The starting design is a helical minibinder of 76 residues: DYRDVLRSDAPEDFFAEMEEEGVSDDNLRDRLYDFAREKVGEELGITDDEFDDLLMTDNEFFDYLEELQRRRRRRQ

Its target is an Rrf2 family transcriptional regulator from Acidobacteriota: MQLTRAADYAVRVMIHLASQPEGAVVPKAVLAREAEAPESFLSKILQSLARAGFIQTRRGVVGGFSLLPRGARASLLDVVETIDGPIALNVCVASDADCHRSAGCPAHAVWARAQSAMLSVLREAKIAEMVSAPQSDTAGQGELQLNPTPPKSAPNGAEGVAKKK

The predicted pose of the binder on its target:
Amino acid sequence: MQLTRAADYAVRVMIHLASQPEGAVVPKAVLAREAEAPESFLSKILQSLARAGFIQTRRGVVGGFSLLPRGARASLLDVVETIDGPIALNVCVASDADCHRSAGCPAHAVWARAQSAMLSVLREAKIAEMVSAPQSDTAGQGELQLNPTPPKSAPNGAEGVAKKK
Amino acid sequence: DYRDVLRSDAPEDFFAEMEEEGVSDDNLRDRLYDFAREKVGEELGITDDEFDDLLMTDNEFFDYLEELQRRRRRRQ
């Protein structure tokens, strides 16, 4: 099972917006650059995020998008399911499952547990806690410890900015 | 099939025009998406909204467009 590219870019957009000062309005071109996405590709993604109440659209010549409180509290699962709909590891655990086996089917039970564990991890991963720098409104430093296996931090000099050479 | 539409000589003509205009790599990518939207819409009779829905839901289609512009950038 693989997420769409659109879901991946939606996550990048949300992370960038969460890193901005409260109330900041970010133009679509800036979001496209920061997410490394084609600008025209983002239009439908941004509409979906706005429809879900995560972001607000601003009109005008210097228009853009700003994060709403629901977006500031959004989990990775919230964003992914907004774009892709409900996700499932296998057809037998999808909302319209077609597995004919009885409740005693051991394969189905394993898929159901794996599905539950995956959703739990994604639901607990808050977008605002994935931001590399603390935001003024970010609380709960303990939440940063729940990031899924982020192996970085100390060795950033090799790939980040050209700090050393 | 959208792949058949975009495999024609029209993409090569498009890339040649963009190179003559001196379009940057970032602008080339967005111009390619606009070109594809128009061309596929003309040939398959789909709306811009239907094209964008296809692009959002079909990873192979998105990856195909990314490959087209990536091949042209490697030549520069």
């Amino acid at each position: 099972m693989q997420l769409t590219r659109a879901a991946d870019y939606a996550v990048r957009v949300m992370i960038h917006l969460a890193s901005q000062p409260e109330g900041a309005v970010v133009p679509k071109a800036v979001l496209a650059r920061e997410a490394e996405a084609p600008e025209s590709f983002l239009s439908k993604i941004l509409q979906s995020l706005a429809r879900a109440g995560f972001i607000q659209t601003r009109r005008g010549v210097v228009g853009g998008f700003s994060l709403l409180p629901r977006g500031a509290r959004a989990s990775l699962l919230d964003v992914v399911e907004t774009i892709d709909g409900p996700i499932a590891l296998n057809v037998c655990v999808a909302s319209d499952a077609d597995c004919h086996r009885s409740a005693g089917c051991p394969a189905h039970a394993v898929w159901a547990r794996a599905q539950s564990a995956m959703l739990s991890v994604l639901r607990e991963a808050k977008i605002a806690e994935m931001v590399s720098a603390p935001q003024s409104d970010t609380a709960g430093q303990g939440e940063l410890q729940l990031n899924p296996t982020p192996p970085k931090s100390a060795p950033n000099g090799a790939e980040g900015v050209a700090k050393k050479k | 099939d959208y792949r058949d539409v975009l495999r024609s000589d029209a993409p090569e003509d498009f890339f040649a025009e963009m190179e003559e205009e001196g379009v940057s790599d970032d602008n080339l990518r967005d111009r390619l998406y606009d070109f594809a939207r128009e061309k596929v819409g003309e040939e398959l009779g789909i709306t811009d909204d239907e094209f964008d829905d296809l692009l959002m839901t079909d990873n192979e289609f998105f990856d195909y467009l990314e490959e087209l512009q990536r091949r042209r950038r490697r030549r520069q």

Every structure and binding outcome here comes from computation rather than experiment.

The binder's helix 3 lies along the target's E36–P38 loop and neighbouring E39. From helix 4, L55 and M56 meet target F41, I45 and A6, while D49 and D53 form salt bridges with target K44. From helix 5, N59 hydrogen-bonds to the backbone of target L3 and R5, F62 nestles among target R5, Y9, P38 and F41, and D63 pairs with R5.

All mutations are in the binder. Each candidate is built on the running best, initially the starting design, and compared with it.

## Candidate 1

Do R29L, D53L and L55Q make the binder–target association less stable?

Prediction: Yes, it becomes less stable. Binder R29 held the backbone of target E36, D53 paired with target K44, and L55 rested against target F41. Leucine side chains cannot make those polar contacts, and glutamine probably suits the aromatic ring less well. With no reliable placement for this candidate, the cause remains uncertain.

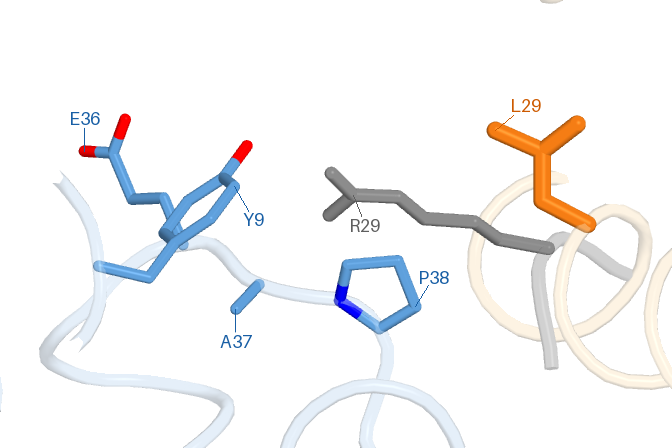
R29L overlaid on the earlier pose near target Y9, E36, A37 and P38, with the old side chain gray, the new one orange and target residues blue. Dashes in these pictures mark polar contacts in a single prediction; the text goes by what most predictions agree on, which may be fewer bonds.

## Candidate 2

D30R, N59S and F62E: good idea or bad idea for binding?

Prediction: Bad idea; binding drops. The candidate cannot be positioned confidently. Binder D30 bonded to the backbone of target E39, N59 reached the target's N-terminal backbone, and F62 filled a largely nonpolar patch. Shortening N59 or putting a charge in that patch could each be costly, but the three mutations cannot be separated.

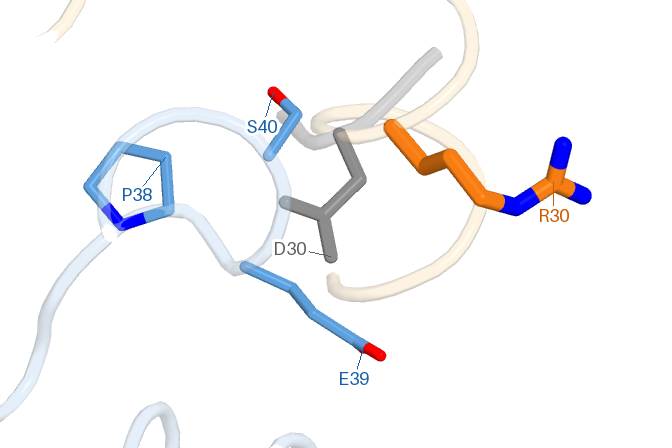
D30R overlaid on the earlier pose, beside target P38, E39 and S40.

## Candidate 3

What does E66D do to the binder's affinity for the target?

Prediction: Raises it greatly. In helix 5, E66 only grazed target P38, whereas D66 forms a salt bridge with target R5. Binder R29 also gains packing against target E36, and binder Y33 against target S40 and F41. The shorter acid may let the whole interface settle better. E66D is carried forward in the new running best.

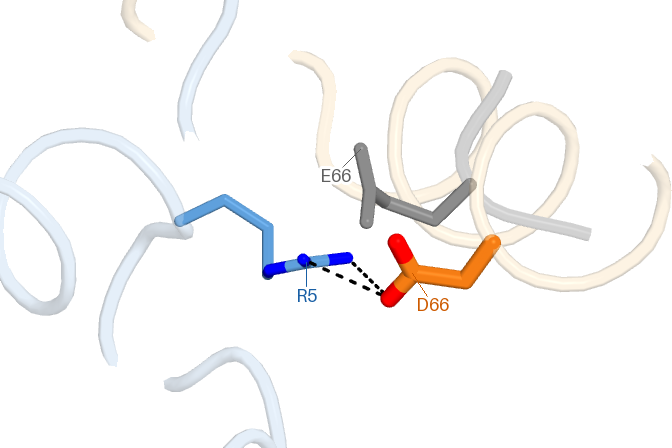
E66D and target R5, with the old binder overlaid on the new pose.

## Candidate 4

Would E38R make this design worse at binding the target, or better?

Prediction: Neither. This helix 3 position makes no lasting target contact with either side chain, which probably explains why reversing its charge matters little. The mutation is not kept.

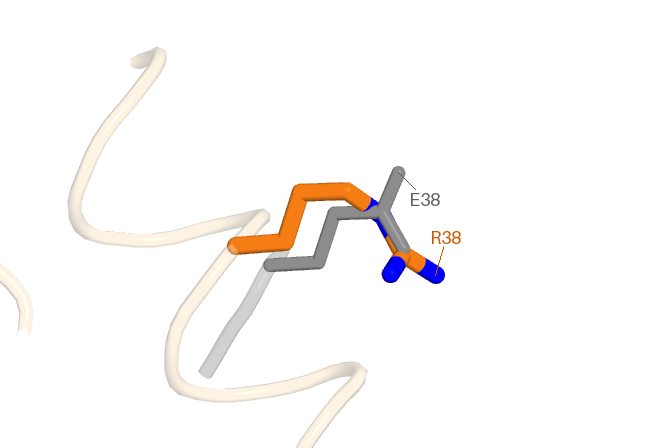
E38R, with no target residue near enough to draw.

## Candidate 5

Do D34H, R37H and L55I improve recognition of the target?

Prediction: No, recognition worsens. On helix 3, H34 preserves D34's hydrogen bond to target S40, while H37 loses R37's faint contact with it. Binder I55 still meets target F41. Binder D30 gains hydrogen bonds to S40, but R29 leaves target A37. These mixed changes do not clearly explain the decline.

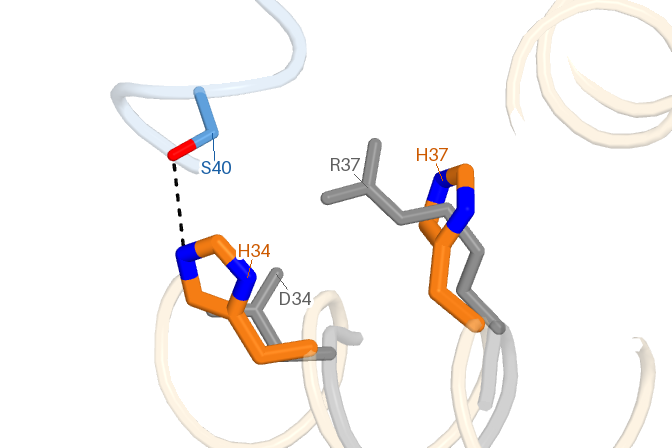
D34H and R37H near target S40, with the old binder overlaid on the new pose.

## Candidate 6

Does D30N make the association less stable?

Prediction: No, stability is about the same. Asparagine keeps helix 3's hydrogen bond to the backbone of target E39 and removes a negative charge beside that glutamate. The repulsion apparently cost little, and the running best is unchanged.

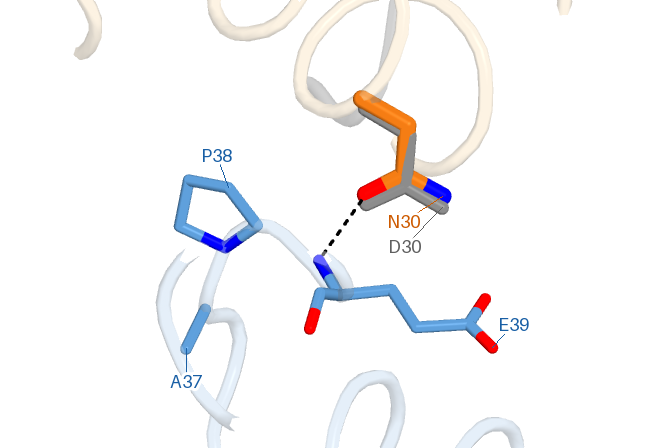
D30N beside target A37, P38 and E39.

## Candidate 7

Are R29F, L32F and D66E a good or bad idea for binding?

Prediction: A bad idea; binding weakens. Binder F29 still touches target P38 but gives up arginine's contacts with target E36 and A37, including the backbone hydrogen bond. Binder position 32 stays out of contact, and E66 retains the salt bridge to target R5. A looser hold on the loop may contribute, as may undoing E66D, whose benefit seems to involve more than the bridge alone.

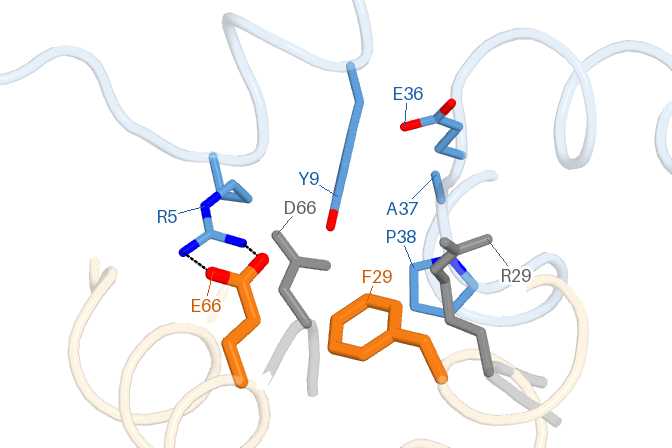
R29F and D66E with target R5, Y9, E36, A37 and P38.

## Candidate 8

What does D52E do to affinity?

Prediction: Lowers it. The longer acid on helix 4 still lies against target K44 and now reaches target F41. However, binder Y33 and D34 both lose contact with target S40, suggesting that the extra length disturbs how helix 3 sits.

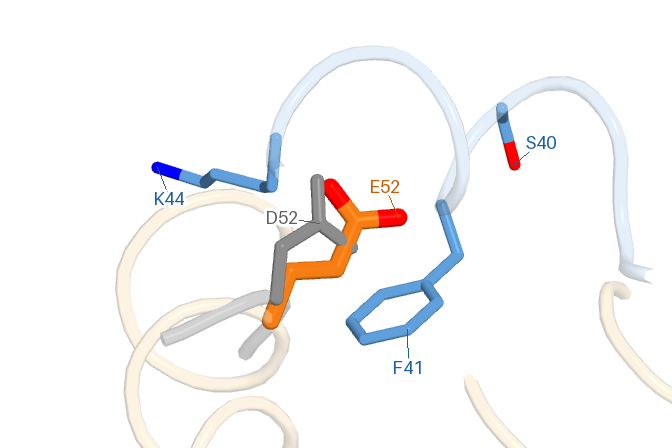
D52E beside target S40, F41 and K44.

## Candidate 9

Hypothetically, would T57R make binding worse or better?

Prediction: Neither better nor worse. Threonine and arginine alike only brush target T4 from helix 4, so this position seems peripheral. The running best keeps T57.

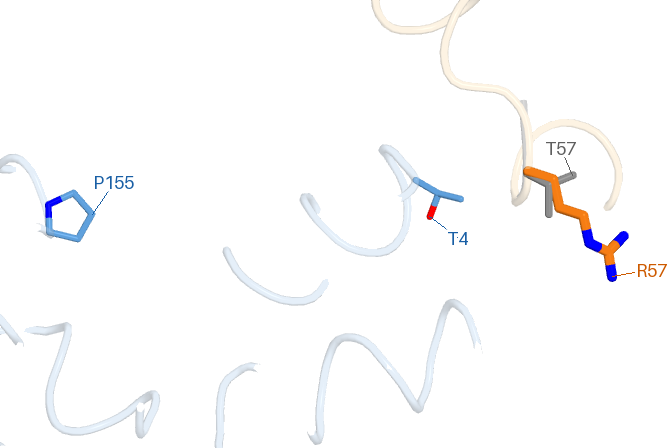
T57R with target T4 and P155.

## Candidate 10

Does R37E confer improved recognition of the target?

Prediction: No, recognition worsens sharply. Both side chains make only marginal contact with target S40, so the contacts do not explain it. One possibility is that another acid on helix 3 is unfavorable in the vicinity of target E39.

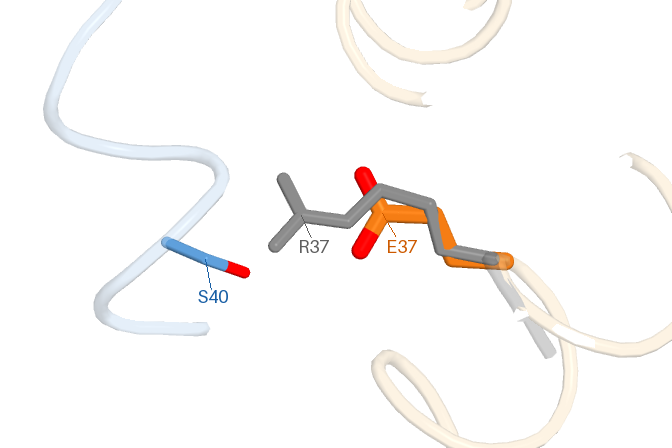
R37E near target S40.

## Candidate 11

Do N27Y, D52E and M56T destabilize the association?

Prediction: Yes, it becomes far less stable. No dependable binding arrangement emerges. Binder M56 lay against target A6, F41, K44 and I45, a span that short, polar threonine is unlikely to cover. Yet D52E, next to target K44, was already unfavorable alone, and binder N27 skimmed target R33, so M56T cannot take all the blame.

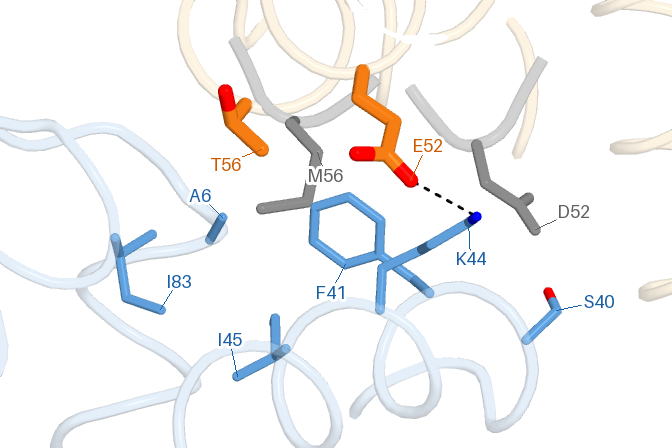
M56T and D52E with target A6, S40, F41, K44, I45 and I83.

## Candidate 12

N59D, D63E and L65R: good or bad for binding?

Prediction: Bad; binding drops steeply. All three lie in helix 5, and the candidate's placement is uncertain. Aspartate lacks the amide that binder N59 offered the backbone of target L3 and R5. Lengthening binder D63 may strain its bridge to R5, while binder R65 adds charge where leucine grazed target P38. Any of these could contribute.

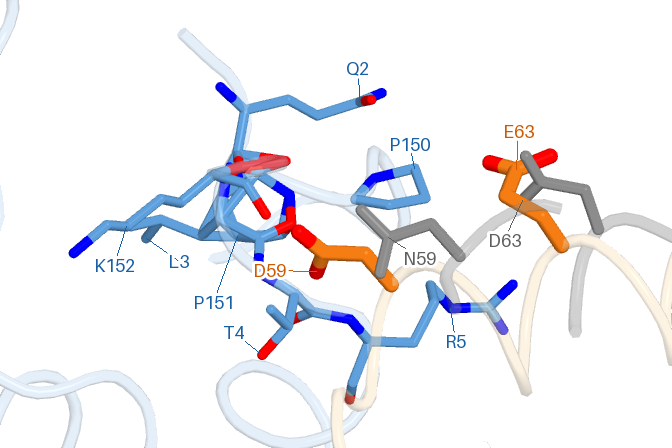
N59D and D63E overlaid on the earlier pose, with target Q2–R5 and P150–K152.

## Candidate 13

How does D26Y affect affinity for the target?

Prediction: It lowers it. Either residue rests against target R33 from helix 3, but tyrosine lacks a charge to complement that arginine. Binder R29 also loses packing against target E36 and comes close to positively charged target R5. Poorer electrostatics is a plausible cause.

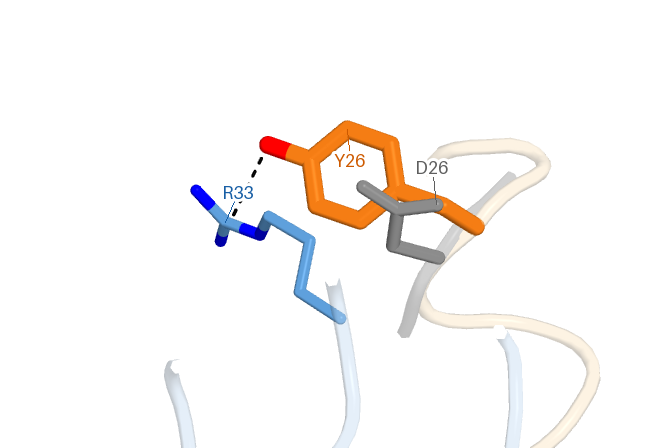
D26Y beside target R33.

## Candidate 14

Would E19L, D30N and K39Q make this a worse binder or a better one?

Prediction: Better. Binder positions 19, in helix 2, and 39, in helix 3, have no persistent target contact before or after. N30 keeps the bond to the backbone of target E39 without the charge repulsion. Since D30N alone changed little, the gain may depend on the other mutations or the combination; the contacts do not settle it. All three join the running best.

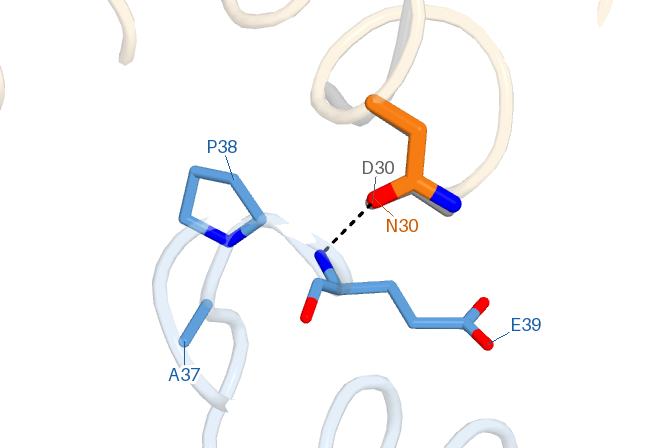
D30N with target A37, P38 and E39.

## Candidate 15

Does F62Y improve recognition of the target?

Prediction: No, recognition becomes much worse. Binder F62 sat among target R5, Y9, P38 and F41, and with tyrosine no convincing placement is found. The added hydroxyl probably lacks room or a hydrogen-bonding partner in this pocket.

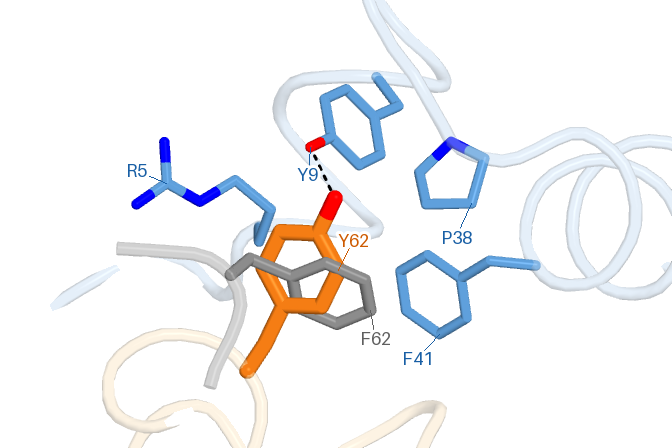
F62Y among target R5, Y9, P38 and F41.

## Candidate 16

Does N27D make the association less stable?

Prediction: No, stability holds steady. Neither residue at this helix 3 position consistently touches the target, so the added charge probably has little to act on. N27 stays.

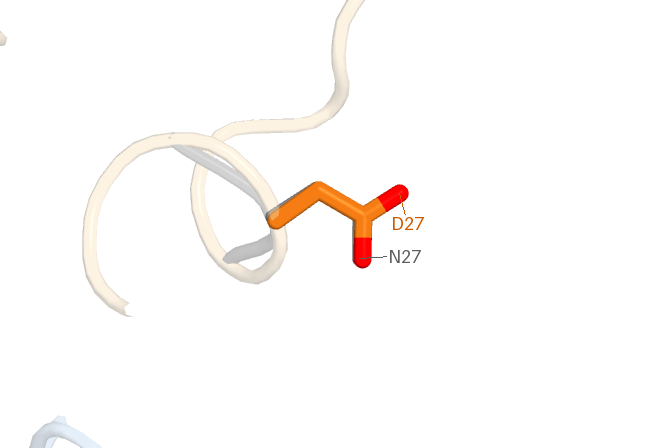
N27D, with no target residue within drawing range.

## The overall best design

Candidate 14 is the overall best, carrying E19L, D30N, K39Q and E66D, and is predicted to bind far better than the start. Its sequence is: DYRDVLRSDAPEDFFAEMLEEGVSDDNLRNRLYDFAREQVGEELGITDDEFDDLLMTDNEFFDYLDELQRRRRRRQ

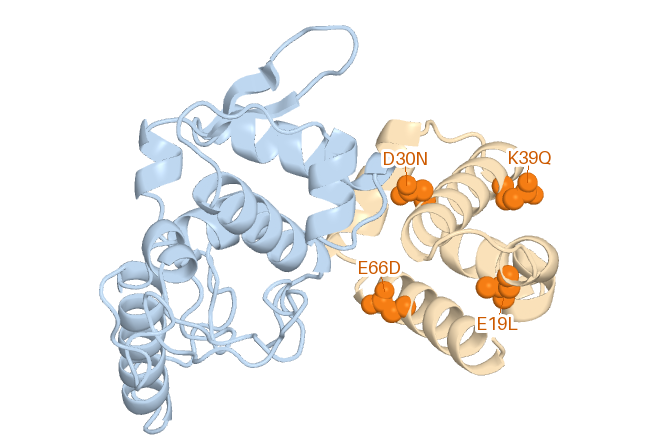
The whole final complex, with the target pale blue, the binder pale orange and the side chains changed from the start as orange spheres.

## What this target wants

The predictions favor a nonpolar centre flanked by acids. Binder F62, M56, L55 and Y33 cover the surface around target F41. Binder D49 and D53 pair with target K44, and D63 and D66 with target R5. Length matters as well as charge: aspartate is preferred to glutamate at binder positions 52 and 66.

Hydrogen bonds complete the modelled interface. Binder R29, N30 and N59 hold the target's backbone, with aspartate also tolerated at 30, while binder D34 and R37 engage target S40.

The predictions argue most clearly against tyrosine at binder position 62 and glutamate at 37, and also against tyrosine in place of D26, beside target R33. Keeping binder R29, D53, L55, M56, N59 and D63 looks prudent, although their replacements were tried only in combinations.